# A nanobody against a YokE-like PH domain

Our target was a YokE-like PH domain-containing protein from Nocardioides.

Target sequence: MSRGPTAADVLADCAPYLDGETELLAFVVGRALNDRLLYVVTPRAVHVIRLGSGLGGRLRPKEQLGSWPRGEVEVEDGIASVRVGPHRAKVRLSDRGQAAEVARLAATPG

Starting nanobody, numbered sequentially along the chain: QVQLQESGGGVVGPGGSLRLACAFSGRTEGIIQIAWFRQTPGEERDFVAAIHLADGGTSYGDFVEGRFTITRDNAKNTVNLQMNFLKPEDTADYYCAAYVFVSPKKLNRYWGQGTQVTVSS

This is the structural model for those sequences.
């Protein structure tokens, strides 16, 4: 039973926002105020993408807020949060492992 | 495996309109999304618009500001980009791309050859 987007869902909906990369290593969705933020790690970079309304089945990317080469941006993960550069979001506790993996990969040069 | 051909580019004055087409052929059953990108010399390609082929859902780059509309013509294996209220900064080579899964975490992307749009007074 699916509880949130899969890696395939992220690629299917958001690939045009990944700066020409087409492989996904890790991702996590979080919330910052009224926005959903998608954090995606690709082989060369970590991307932060603002999503539209969280209703419905598809992700609705609206804007890339930033993209950095892996290892070239400050990254943190907390018990229920993730930050890449200036972009912090709360994550579901069930997604804590995804947030940690995003943080680990984003902090490691590609 | 997937072939893309853009058409419809040209020269137009500011405020004008153009309609680009992306015809796709070959092994088209696996295409997830068709997208338009644009490129000016010395820069990477910028995302313009995309349409998800299963449900027709669309997305647009911020600079589009409601001026462009991407649609699919199901009968012709064609995706169109209607471009209205064109500005000089829309001058670029426009490329369509098709995305196909290789695995749940990886896509192949196929590009067309591009079509030039020039907006000048």
């Amino acid at each position: 039973m699916s509880r949130g987007p899969t890696a395939a869902d992220v690629l299917a909906d958001c690939a045009p926002y990944l700066d020409g990369e087409t492989e996904l290593l890790a991702f996590v969705v979080g919330r910052a105020l009224n926005d959903r933020l998608l954090y995606v790690v690709t082989p060369r970079a970590v991307h932060v993408i603002r999503l539209g309304s969280g209703l419905g089945g598809r992700l609705r990317p609206k804007e890339q807020l930033g993209s950095w080469p892996r290892g070239e941006v400050e990254v943190e993960d907390g018990i229920a949060s993730v930050r890449v550069g200036p972009h912090r979001a709360k994550v579901r506790l069930s997604d804590r492992g995804q947030a940690a993996e995003v943080a680990r990969l984003a902090a490691t040069p590609g | 495996q997937v072939q893309l051909q853009e058409s419809g580019g040209g020269v137009v004055g500011p405020g004008g309109s153009l309609r680009l087409a992306c015809a796709f052929s070959g092994r088209t059953e696996g295409i997830i999304q068709i997208a338009w990108f644009r490129q000016t010399p010395g820069e990477e390609r910028d995302f313009v618009a995309a349409i998800h082929l299963a449900d027709g859902g669309t997305s647009y780059g911020d600079f589009v500001e409601g001026r462009f509309t991407i649609t699919r013509d199901n009968a012709k294996n064609t995706v169109n980009l209607q471009m209205n209220f064109l500005k000089p900064e829309d001058t670029a080579d426009y490329y369509c791309a098709a995305y196909v899964f290789v695995s749940p975490k990886k896509l192949n992307r196929y590009w067309g050859q591009g079509t030039q749009v020039t907006v000048s007074s």

Nothing here rests on a binding measurement, as every structure and effect is a prediction.

## CDR3 along the target's loop and helices

We began with K105R and L107Y, a pair predicted to be severely damaging against our reference, the starting design. The binder's Lys105 and Leu107 had made backbone hydrogen bonds with target Leu24 and Thr22, while their side chains rested on target Ala7 and on Leu11 and Thr22, respectively. The mutant could not be docked reliably. Tyrosine may have been too bulky, but we could not separate the swaps.

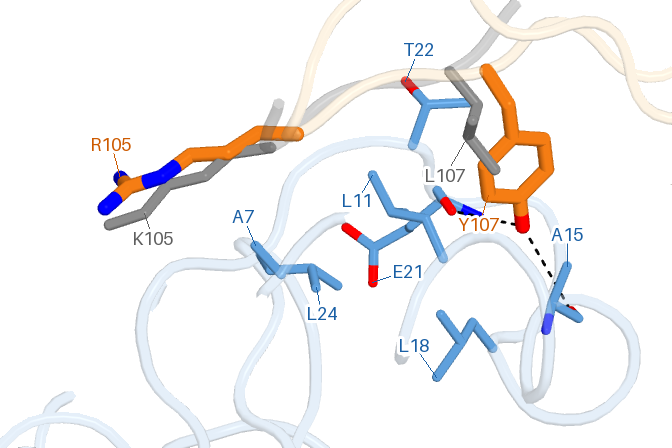
L107Y and K105R near target Ala7, Leu11, Thr22 and Leu24, with old side chains gray, new ones orange and target residues blue. Here and below, any dashes link polar atoms that lie close in one sampled model; only those that persist from model to model count as bonds in the text.

With D55S and Y99W, predicted affinity fell steeply. The binder's Asp55 had formed a salt bridge with target Arg58, and its Tyr99 had lain against the helical Ala15 and Pro16. Serine gives up the charge and tryptophan needs more room, but with no trustworthy pose, we could not tell which mattered.

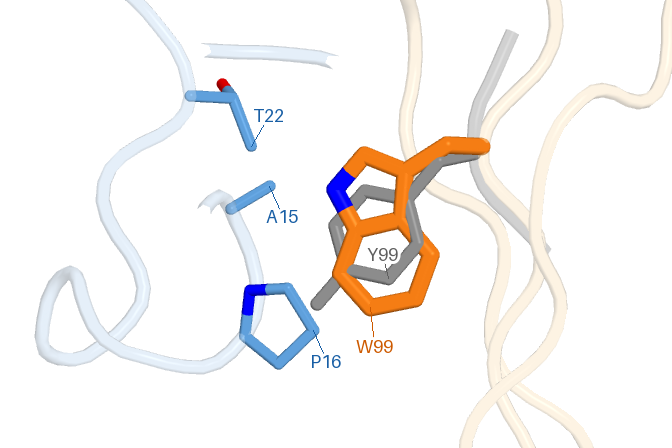
Y99W laid onto the reference's pose, beside target Ala15, Pro16 and Thr22.

Next came P104F and K105W, expected to give a far weaker binder. The backbones of the binder's Pro104 and Lys105 had hydrogen-bonded to target Ala8 and Leu24. No dependable arrangement emerged for the mutant. Trading a rigid proline and a flexible lysine for neighboring aromatics perhaps reshaped this part of CDR3.

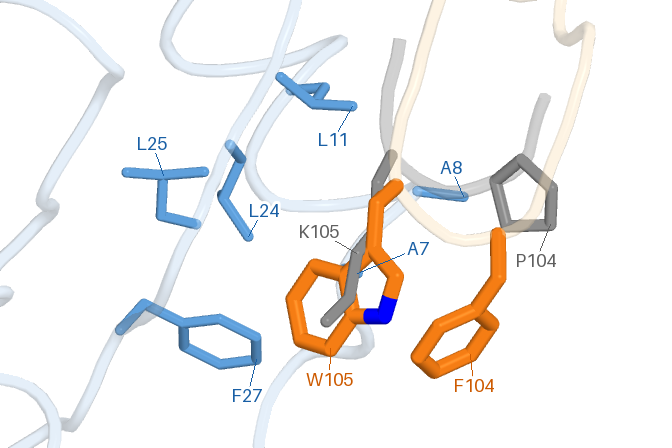
K105W and P104F near target Ala7, Ala8, Leu11 and Leu24.

K106T with L107P was predicted to be very harmful. The binder's Lys106 had leaned on target Glu23, and Leu107 had paired its backbone with target Thr22. Proline has no amide hydrogen to donate, so it could plausibly disrupt that pairing, although the mutant's placement was too uncertain to check.

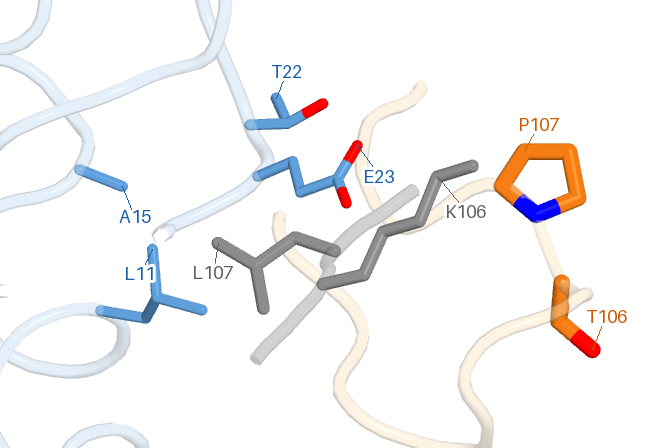
L107P and K106T laid onto the reference's pose, near target Leu11, Thr22 and Glu23.

Under I32V and L107F, the modelled interface deteriorated sharply. In the binder's CDR1, the shorter Val32 only grazed target Ala12, where isoleucine had packed. Phe107 kept leucine's contacts and also reached target Ala12 and Ala15. Elsewhere, the binder's Asp55 gained a salt bridge to target Arg60, and Lys105 settled against target Leu24. These mostly richer contacts did not explain the decline.

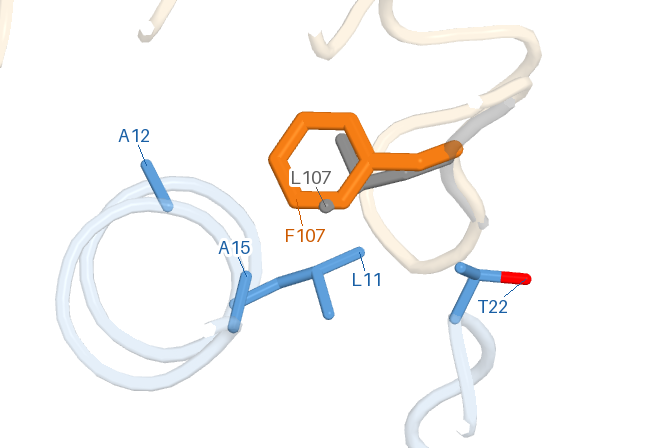
L107F among target Leu11, Ala12, Ala15 and Thr22.

## CDR1, CDR2 and CDR3 around the target's helical face

I32V paired with H52N was predicted to be advantageous, and this mutant became the reference. Val32 again just brushed target Ala12. In CDR2, His52 had rested on target Arg58, whereas Asn52 hydrogen-bonded to target Asp13, a natural partner for a small amide. The binder's Ser59 also gained a hydrogen bond to the backbone of target Pro61.

The Asp55–Arg60 and Lys105–Leu24 contacts appeared here too, so they could hardly account for the difference from the previous mutant. Since both mutants carried I32V, the contrast suggested that Asn52 helped, that Phe107 hurt, or both.

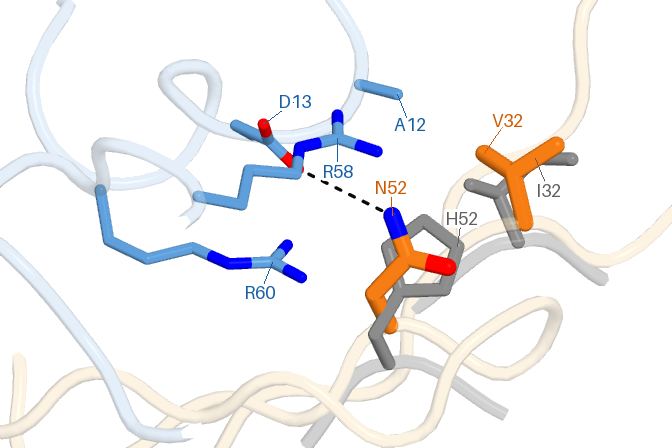
H52N and I32V near target Ala12, Asp13, Arg58 and Arg60.

We then saw F101M with R109E, and predicted affinity dropped a long way. The binder's Phe101 had covered target Ala8 and Ala12, while Arg109 had touched target Gly20 and Thr22 and hydrogen-bonded to the Gly20 backbone. The mutant found no convincing pose. One possible cause was the new negative charge beside a target loop containing Glu21 and Glu23.

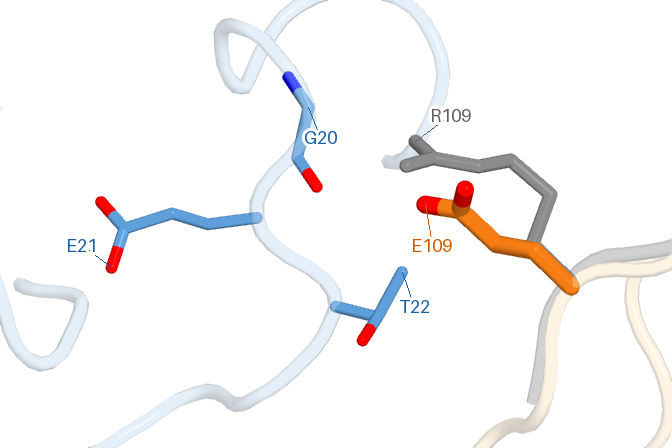
R109E laid onto the reference's pose, by target Gly20, Glu21 and Thr22.

A35P and L107I together were predicted to be heavily damaging. Binder position 35, in CDR1, scarcely met target Pro16 before or after. Ile107 still packed against target Leu11 and Thr22 but lost part of the hydrogen bonding to Thr22. The binder's Tyr99 gained contact with Pro16, while Ser59 let go of target Pro61. Either proline's rigidity or isoleucine's branching near the backbone might have strained the fit.

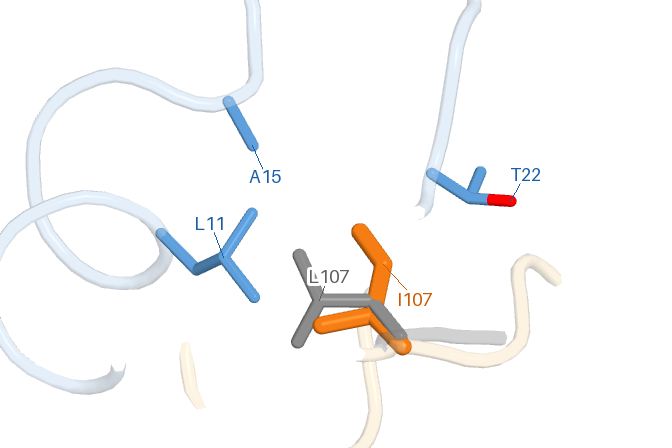
L107I beside target Leu11, Ala15 and Thr22.

The mutant carrying G57A and F101L was expected to be a much weaker binder. In CDR2, Ala57 skimmed target Leu55 and Arg60, little more than glycine had done. Leu101 held on to target Ala8 but no longer covered Ala12. The binder's Gln33 and Phe37 also came off target Pro16, and Ser59 lost its bond to target Pro61. Such scattered losses suggested a wider loosening, which we could not pin on either swap.

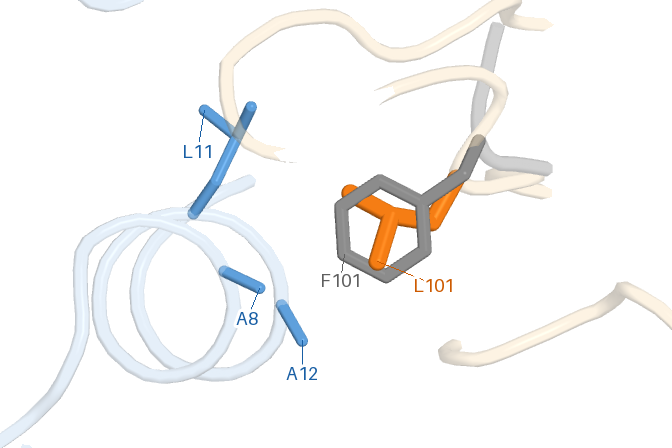
F101L against target Ala8, Leu11 and Ala12.

S59I with K106T was predicted to do serious harm. The binder's Ser59 had sat against target Tyr17 and bonded to the Pro61 backbone, and Lys106 had contacted target Glu23. The swaps removed Ser59's hydroxyl and a positive charge near an acidic residue. Either might have mattered, but the mutant had no reliable binding geometry to inspect.

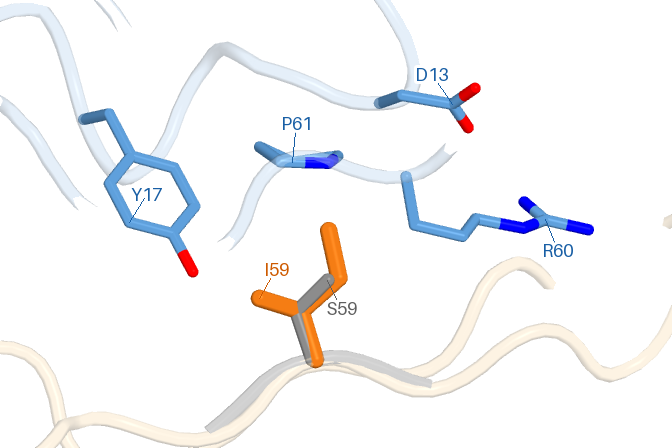
S59I laid onto the reference's pose, near target Asp13, Tyr17, Arg60 and Pro61.

## The target's strands and the neighboring contacts

With Q33T and K105R, the modelled interface improved greatly, and both swaps entered the reference. In CDR1, Thr33 preserved glutamine's hydrogen bond to the backbone of target Ala12, though not its packing on Pro16. Arg105 kept lysine's contacts with target Ala7 and Leu24 and added a hydrogen bond to the backbone of target Leu25. Arginine's long stem and broad polar tip seemed well suited to this strand.

The binder's Tyr60 backbone also gained a hydrogen bond to target Tyr17, while Phe101 slipped off Ala12 and Arg109 off Thr22. Neither swap could claim the gain alone, but K105R's presence here made L107Y the likelier culprit in our first mutant.

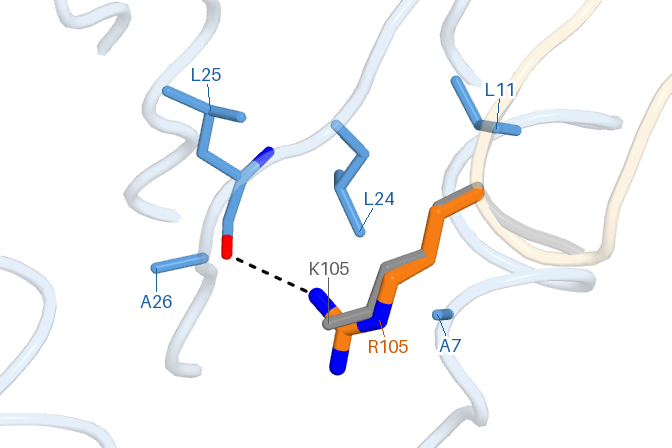
K105R near target Ala7, Leu11, Leu24, Leu25 and Ala26.

G57D with R105A was expected to be a weaker binder. The binder's Asp57 did well on paper, touching target Gly54, Leu55 and Arg60, hydrogen-bonding to the Leu55 backbone and forming a salt bridge with Arg60. Ala105, however, retained only the backbone bond to target Leu24. Losing arginine's packing and its bond to Leu25 probably outweighed those additions, though replacing the flexible glycine may have had its own cost.

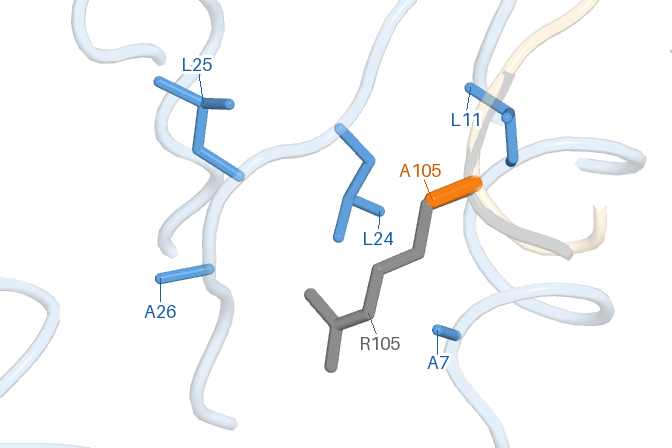
R105A beside target Ala7, Leu24 and Leu25.

L53W and F101M were predicted to be tolerated, with no real gain, so the reference stayed. Binder position 53, in CDR2, made no lasting target contact with either side chain. Met101 kept target Ala8 but lost Leu11. The binder's Pro104 regained its backbone bond to Ala8, while Lys106 left target Glu23 and Arg109 lost its bond to Gly20. Methionine's acceptability here cast suspicion on R109E in the earlier pairing, although the reference had since changed.

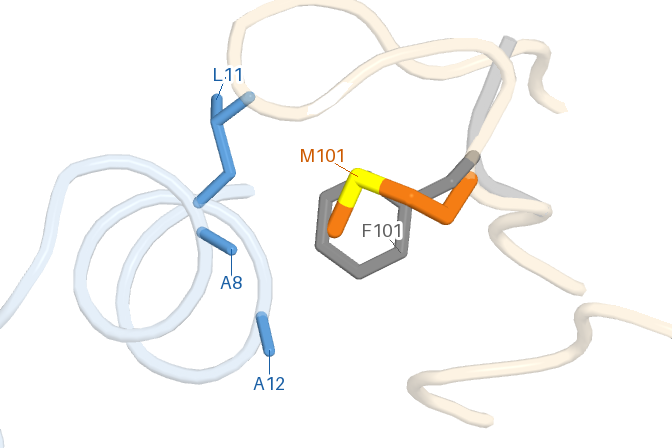
F101M next to target Ala8, Leu11 and Ala12.

For D55L with R109S, predicted affinity hardly moved, and neither swap was kept. The binder's Leu55 simply packed against target Arg58, giving up the salt bridges to Arg58 and Arg60. Ser109 lost arginine's hold on target Gly20 and only grazed Thr22. The Pro104–Ala8 backbone bond returned, and Arg105 stopped packing on target Leu24. Apparently the charges at 55 and 109 were dispensable, perhaps because water competes for such polar contacts.

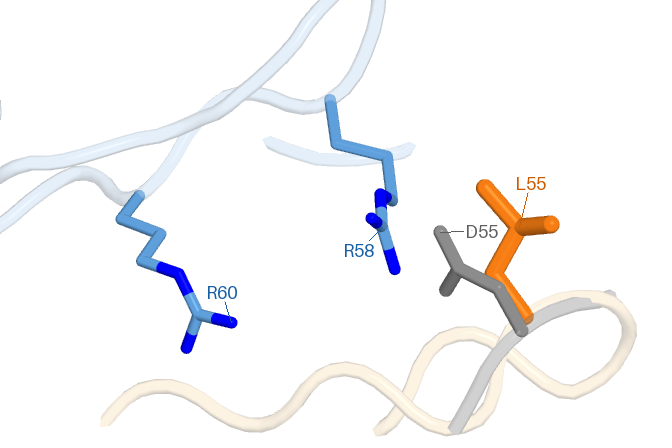
D55L beside target Arg58 and Arg60.

D55T and Y99K were predicted to be deeply damaging. The binder's Asp55 had engaged target Arg58 and Arg60, and Tyr99 had covered target Ala15 and Pro16, but the mutant could not be placed with any certainty. Because losing Asp55's charge had just been tolerated, the likelier trouble was a charged lysine on that nonpolar patch.

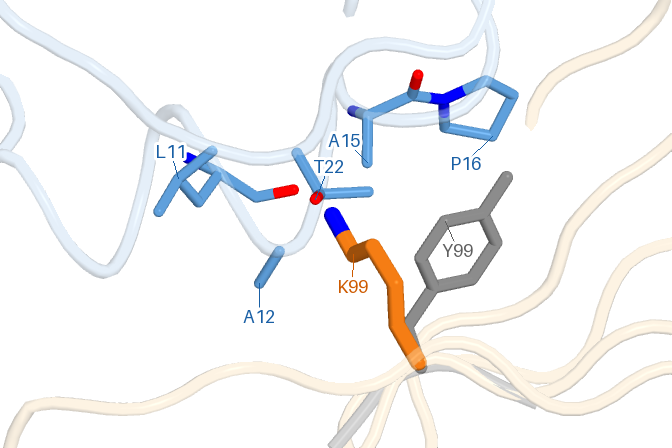
Y99K laid onto the reference's pose, near target Leu11, Ala12, Ala15 and Pro16.

With S59K and L107I, the modelled interface became far worse. The binder's Lys59 stayed against target Tyr17 and added a hydrogen bond to the backbone of target Lys62, while Ile107 kept all of leucine's contacts. The binder's Tyr60 lost its bond to Tyr17, and Arg105 its packing on target Leu24, although an unfavorable approach of binder Asp62 to target Glu63 also vanished. These modest shifts did not explain so large a decline.

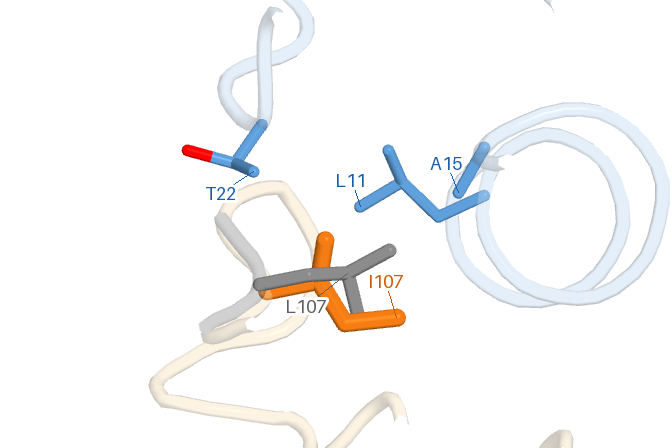
L107I near target Leu11, Ala15 and Thr22.

## The interface as a whole

The best design carried I32V, Q33T, H52N and K105R. It had a confidently modelled interface and was expected to be a far stronger binder than the start.

Final sequence: QVQLQESGGGVVGPGGSLRLACAFSGRTEGIVTIAWFRQTPGEERDFVAAINLADGGTSYGDFVEGRFTITRDNAKNTVNLQMNFLKPEDTADYYCAAYVFVSPRKLNRYWGQGTQVTVSS

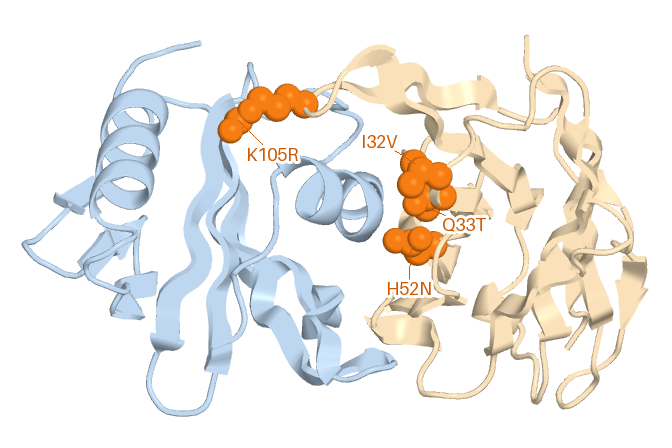
The whole final complex, with the target pale blue, the binder pale orange and side chains that differ from the start as orange spheres.

So what did this target want? Since swaps always came in pairs, any single preference remained an inference. The predictions favored a CDR3 whose backbone paired with target Thr22 and Leu24, with arginine at 105 reaching Leu25 and leucine at 107 against Leu11. Every mutant that replaced Leu107 fared much worse.

On the helical face, they favored Tyr99 and the framework's Phe37 and Phe47 around target Pro16, with phenylalanine or methionine at 101 by target Ala8. Compact side chains completed the fit: Val32 and Thr33 at target Ala12, Asn52 at Asp13, and Ser59 at Tyr17. Binder positions 53, 55 and 109 appeared to allow some freedom.

The predictions argued against aromatics, proline or isoleucine at 107, tryptophan or lysine at 99, bulkier residues at 59, alanine or tryptophan at 105, and glutamate at 109. They favored preserving the backbone pairing and the close fit on the helix over simply adding contacts.